The target is a putative GNAT family N-acyltransferase from bacteria.

Target sequence: MAVRYIVADWDKHKEQLSAVRHEVFVKGQNVPLELEQDESDSRYSHILALDGDIPIGTARLTTDGHIGRVAVLKEYRKLGIGRELIRQIEEIAFELGFDEVELGAQLHAVPFYEKLGYRAFGNIYMDAGIEHRHMKKTL

Starting nanobody, numbered sequentially along the chain: QVQLVESGGGLVQPGGSLRLSCAASRSDFYILNMGWYRQAPGKERESVASHDRLGGTYYADSVKGRFTISRDNAKNTVYLQMNSLKPEDTAVYYCTTSDGIRGDRSWGQGTQVTVSS

All structures and binding effects here are computed predictions, not measurements.

Q: Relative to the starting design, would D104W in CDR3 be expected to raise or lower binding?

A: Raise it, most likely by a lot. Binder D104 forms salt bridges with target R60 and R69 and a hydrogen bond with H66. The tryptophan instead lies against target Y125 and hydrogen-bonds to the M126 backbone, while binder I101 gains contact with target F25 and R69. The benefit may come from both aromatic packing and a resettled loop. This mutant becomes the template, the best design so far, on which further mutations are made.

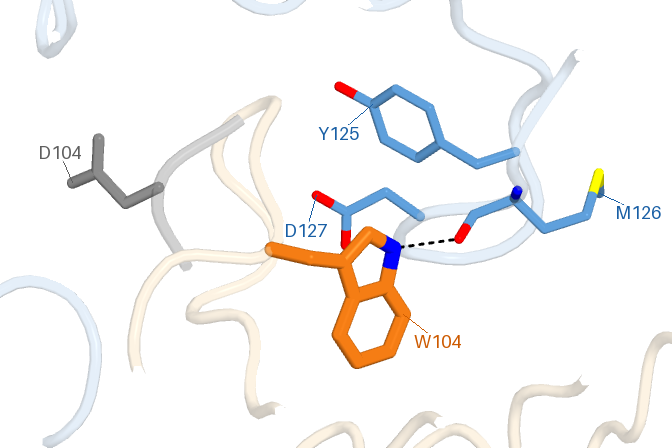
D104W near target Y125, M126 and D127, with the old binder laid onto the new pose, the old side chain gray, the new one orange and target residues blue. These views use one predicted model apiece and draw its polar contacts as dashes; the text follows the consensus of the predictions, so the two can differ.

Q: Is D52S in CDR2 expected to enhance or reduce affinity?

A: It is expected to reduce it sharply. Binder D52 has no steady target contact in the template, and serine only grazes target A128. Binder R102 loses a backbone hydrogen bond to target D127, but the contacts hardly explain so large a drop.

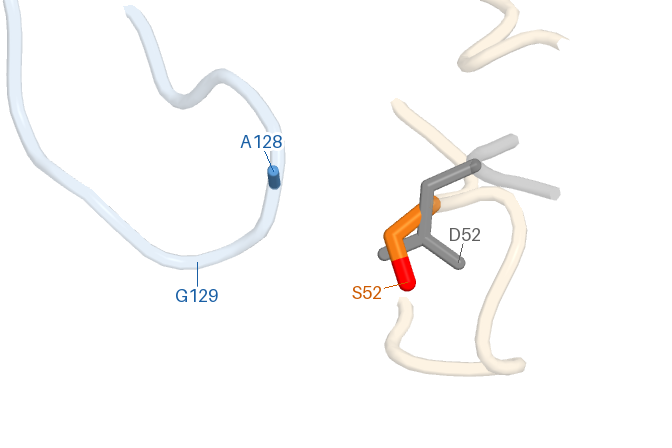
D52S beside target A128 and G129.

Q: Put plainly, does S98K in CDR3 help or harm binding?

A: It is predicted to do great harm. Binder S98 hydrogen-bonds to target D127, whereas the lysine mutant cannot be placed reliably. A long side chain may not fit here, even with an acidic partner nearby.

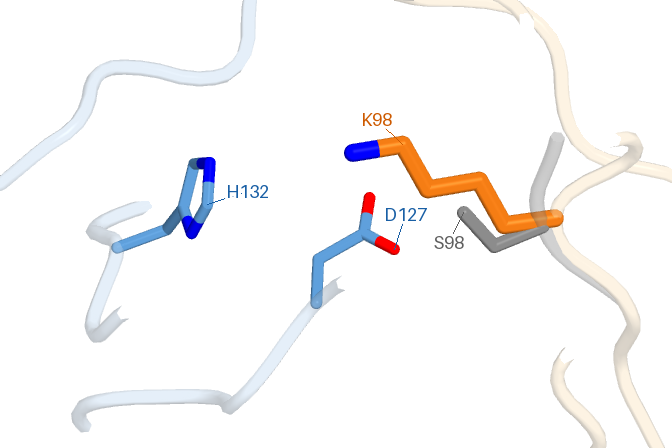
S98K laid onto the template's pose, with target D127 and H132.

Q: Where does the D52T mutant stand relative to the template?

A: Far behind in predicted binding. Threonine merely brushes target A128 and G129. Since both small hydroxyl side chains fare badly, the aspartate may matter through its charge or by shaping the loop.

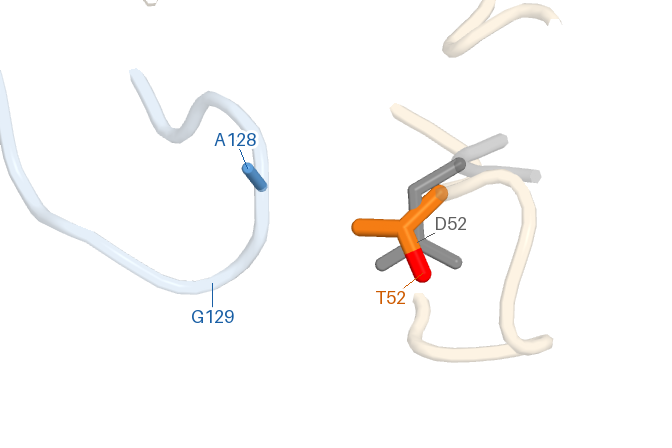
D52T beside target A128 and G129.

Q: Weaker or stronger: the binder with R53K in CDR2?

A: Much weaker, as modelled. Binder R53 hydrogen-bonds to the backbone of target N30 and rests on P32. The mutant has no dependable pose, but the result suggests that positive charge cannot stand in for arginine's flat, hydrogen-bonding guanidinium group.

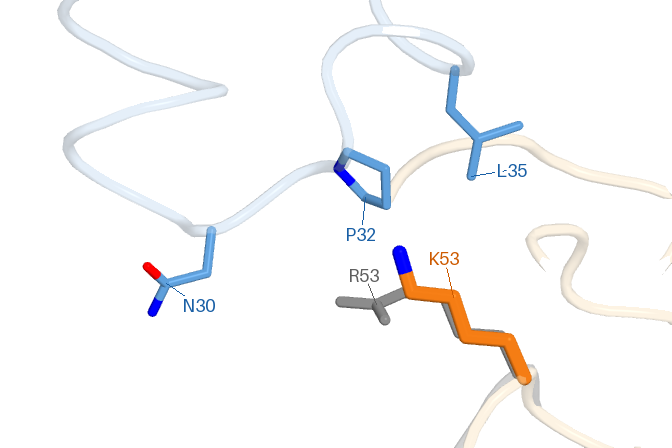
R53K laid onto the template's pose, with target N30, P32 and L35.

Q: Would I101L in CDR3 strengthen the binder's grip?

A: No, the predicted grip weakens. Binder I101 packs against target F25, V31 and R69. Leucine keeps these partners and adds E36, so lost contacts are not the explanation. Isoleucine's branching near the backbone may suit the site better.

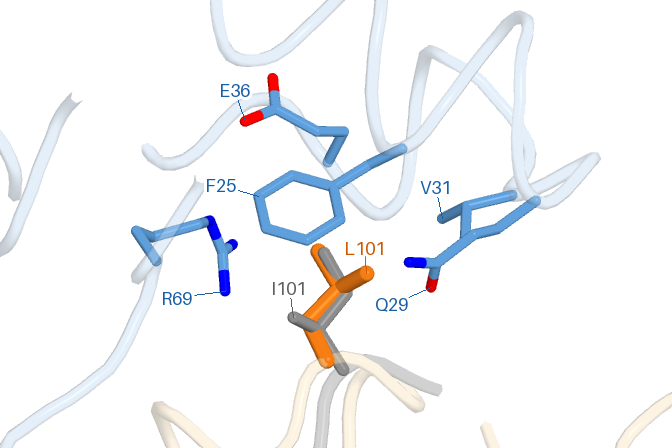
I101L among target F25, Q29, V31, E36 and R69.

Q: Would R53L be expected to raise or lower binding relative to the template?

A: Lower it, most likely steeply. No trustworthy pose emerges. A leucine side chain cannot supply arginine's hydrogen bond to target N30, which may be part of the cost.

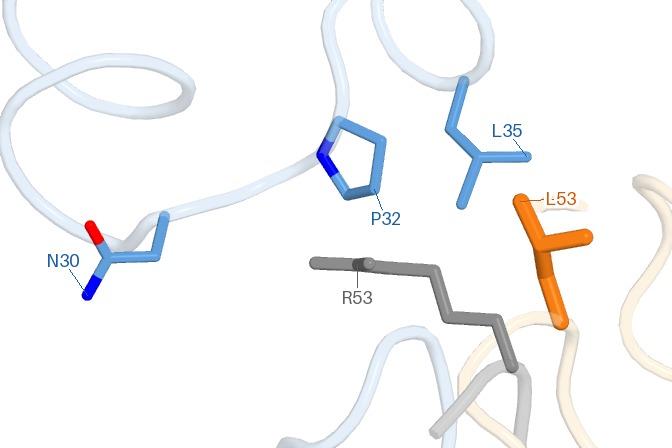
R53L near target N30, P32 and L35.

Q: Is R102M in CDR3 expected to be affinity-enhancing or affinity-reducing?

A: It is expected to be strongly enhancing. In the template, binder R102 lies against target G104, Q106 and H132, and its backbone bonds to G104, Y125 and D127. Methionine keeps the backbone bond with target G104, adds one to H66, and nestles against G68, V70 and L103. A flexible, nonpolar chain plausibly suits this largely hydrophobic patch.

Elsewhere, binder Y58 gains contact with target G129, and binder S98 loses its bond to target D127. The template is now D104W/R102M.

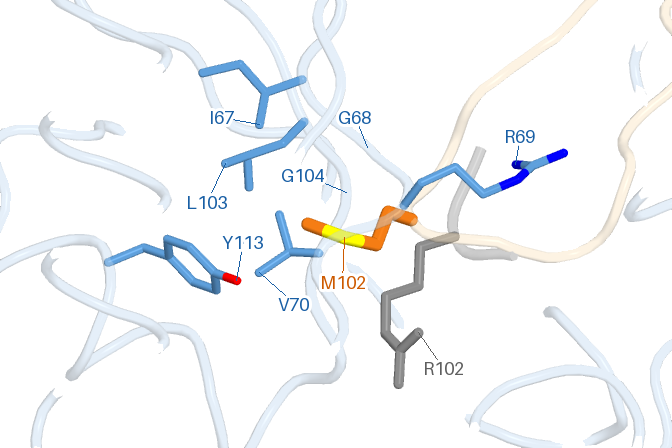
R102M among target I67, G68, R69, V70, L103, G104 and Y113.

Q: Does G100H in CDR3 help or harm binding?

A: It harms predicted binding badly. Binder G100 only skims target D127, while histidine packs against D127 and A128 and bonds to D127 through its backbone. However, binder M102 loses its contact with target V70 and its backbone bond with target G104. The added bulk seems to displace a more valuable neighbor.

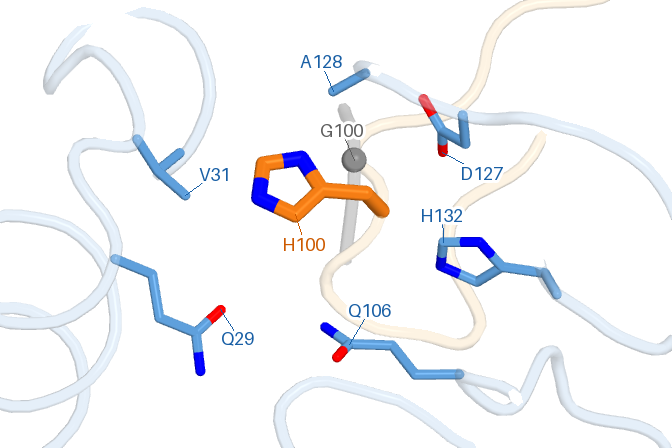
G100H with target Q29, V31, Q106, D127, A128 and H132.

Q: Where does S98Q place the binder relative to the template?

A: Far behind, by prediction. Binder S98 now makes only glancing contact with target L35. Glutamine leans on target D127 and the loop gains backbone hydrogen bonds, but binder M102 leaves target G68 and L103. Together with S98K, this suggests that the position needs a small residue.

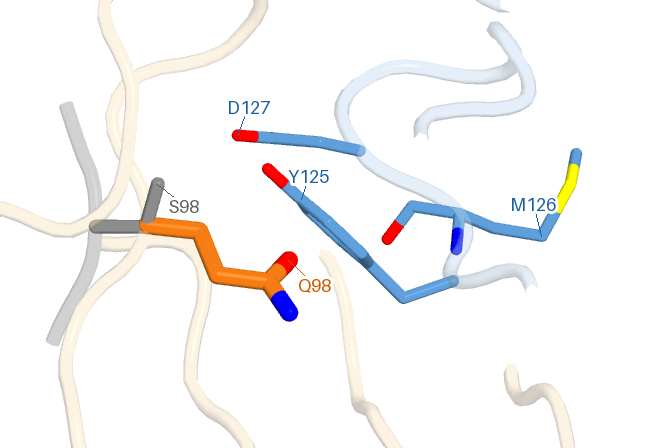
S98Q beside target Y125, M126 and D127.

Q: Is binding weaker or stronger with R53Y?

A: It is computed to be much weaker. Tyrosine preserves arginine's packing against target P32 but loses the hydrogen bond to N30, and binder W104 loses the backbone bond it now makes to target H66. Lysine, leucine and tyrosine all falling short suggests that arginine's reach and bonding geometry matter together.

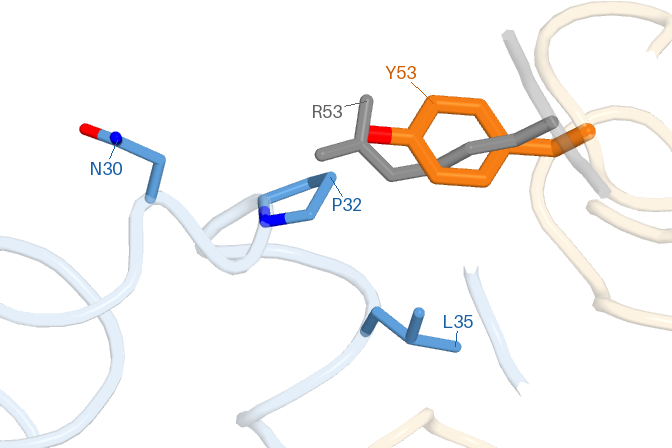
R53Y near target N30, P32 and L35.

Q: Would G100L tighten the binder's hold on the target?

A: No, the modelled hold is far looser. Glycine sits lightly against target D127, and the leucine mutant's placement is too uncertain to interpret. As with histidine, the loop may need the space or backbone freedom that glycine provides.

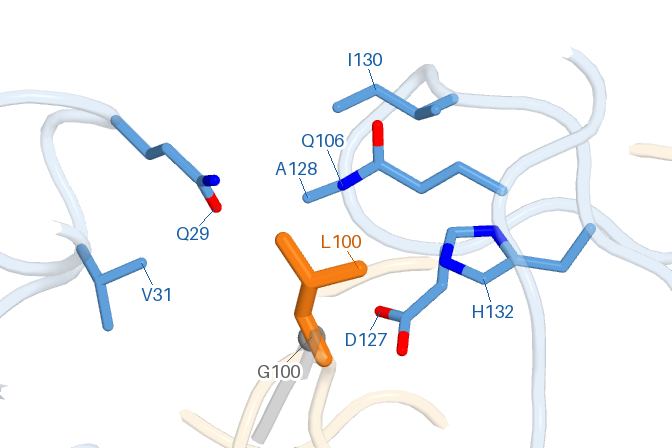
G100L with target Q29, V31, Q106, D127, A128, I130 and H132.

Q: Compared with the template, would G103Q in CDR3 raise or lower binding?

A: It is expected to lower it greatly. Binder G103 makes a backbone hydrogen bond to target Y125, which glutamine trades for faint contacts with R60, T62, H66, G68 and R69. Binder M102 also loses its bond to target H66 and its packing against G68 and V70. This glycine probably helps the methionine seat itself.

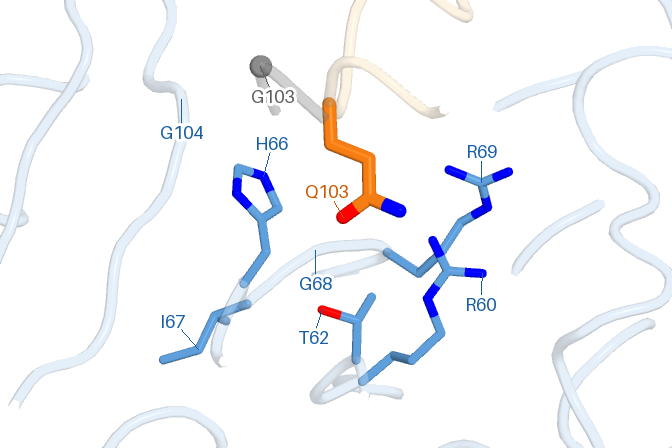
G103Q among target R60, T62, H66, I67, G68, R69 and G104.

Q: Is M102V expected to enhance affinity or reduce it?

A: A large reduction is expected. Valine touches target H66 and G68 but lacks methionine's contacts with V70 and L103 and its backbone bonds to H66 and G104. It appears too short to fill the site, so hydrophobicity alone seems insufficient.

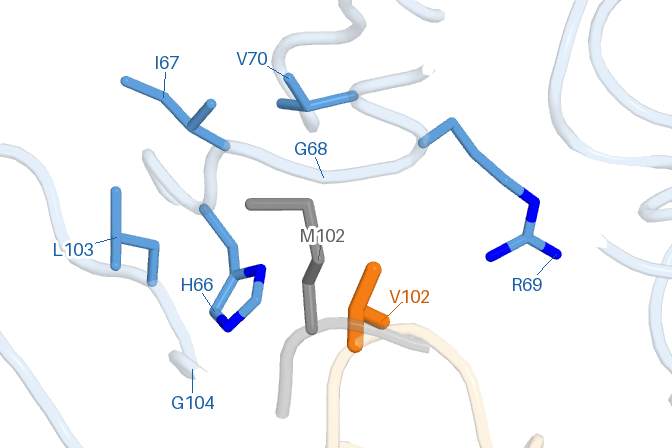
M102V among target H66, I67, G68, R69, V70, L103 and G104.

Q: In plain terms, does W104Q help or harm?

A: It harms predicted binding. In this template, binder W104 rests against target H66 and bonds to it through the backbone. Glutamine keeps the packing without the bond, so the broad aromatic ring may hold the loop in a better position.

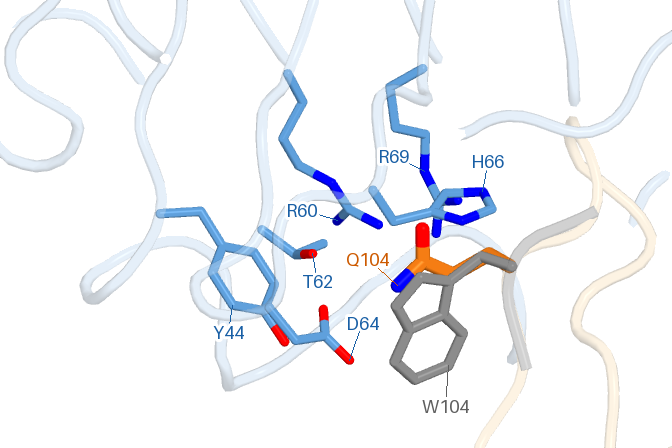
W104Q near target Y44, R60, T62, D64, H66 and R69.

Q: How does R105Q in CDR3 compare with the template?

A: It trails far behind in computed binding. Binder R105 lies against target Y125 and H134, whereas glutamine scarcely reaches R60 and R69. Binder W104 also shifts from target H66 to Y125, suggesting that the arginine helps organize this end of the loop.

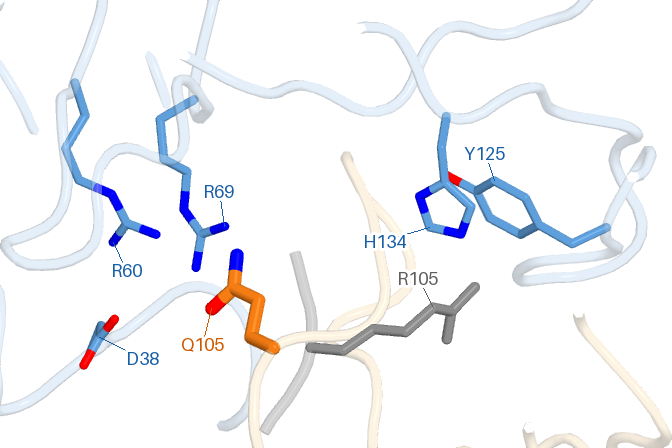
R105Q with target D38, R60, R69, Y125 and H134.

Q: Weaker or stronger: the binder with M102F?

A: Much weaker, according to the prediction. Phenylalanine keeps methionine's contacts with target H66, G68 and V70 and adds F25, but gives up L103 and the backbone bond with G104. Binder W104 also loses its bond to target H66. A rigid ring may be unable to follow the site's contours as methionine does.

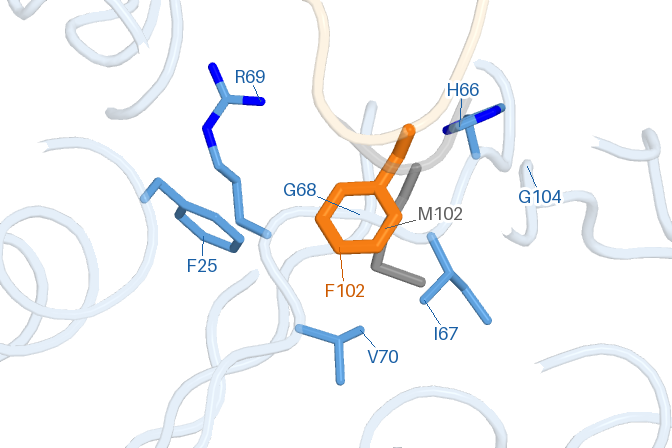
M102F among target F25, H66, I67, G68, R69, V70 and G104.

Q: Which design is best overall?

A: D104W/R102M, which is predicted to bind far better than the starting nanobody.

Its sequence: QVQLVESGGGLVQPGGSLRLSCAASRSDFYILNMGWYRQAPGKERESVASHDRLGGTYYADSVKGRFTISRDNAKNTVYLQMNSLKPEDTAVYYCTTSDGIMGWRSWGQGTQVTVSS

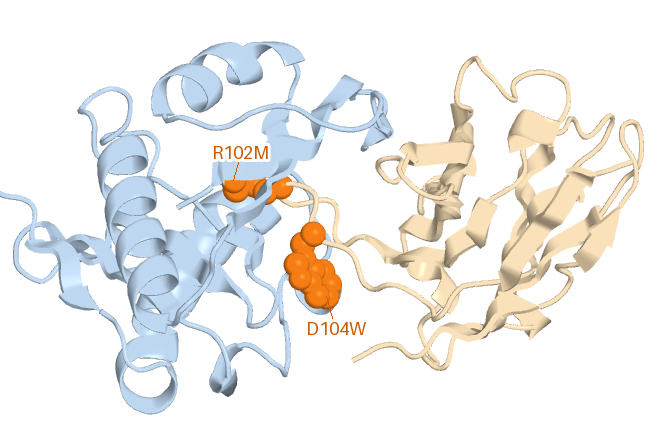
The whole final complex, with the target pale blue, the binder pale orange and the D104W/R102M side chains as orange spheres.

Q: What does this target want from a binder?

A: The predictions favor a CDR3 that combines well-fitted nonpolar side chains with backbone hydrogen bonds. That means isoleucine at binder position 101 against target F25, V31 and R69, flexible methionine at 102 against target G68, V70 and L103, and tryptophan at 104 against target H66. They also favor arginine at binder position 53, for target N30 and P32, and at 105, for target Y125 and H134.

Other modelled contacts surround these, though no mutation tests them. Binder E44, R45 and D99 form salt bridges with target K136, E102 and R69, respectively. Binder R26 and I31 meet the target helix at E34, while binder Y37, S47 and Y58 engage the target stretch from N123 to H134.

The predictions argue against enlarging binder S98, G100 or G103, swapping D52 for serine or threonine, or putting a short or rigid side chain at 102. Even conservative changes such as I101L and R53K carry a predicted cost. Nor is an extra contact enough: the hydrogen bond from binder S98 to target D127 returns in many mutants that are predicted to bind less well.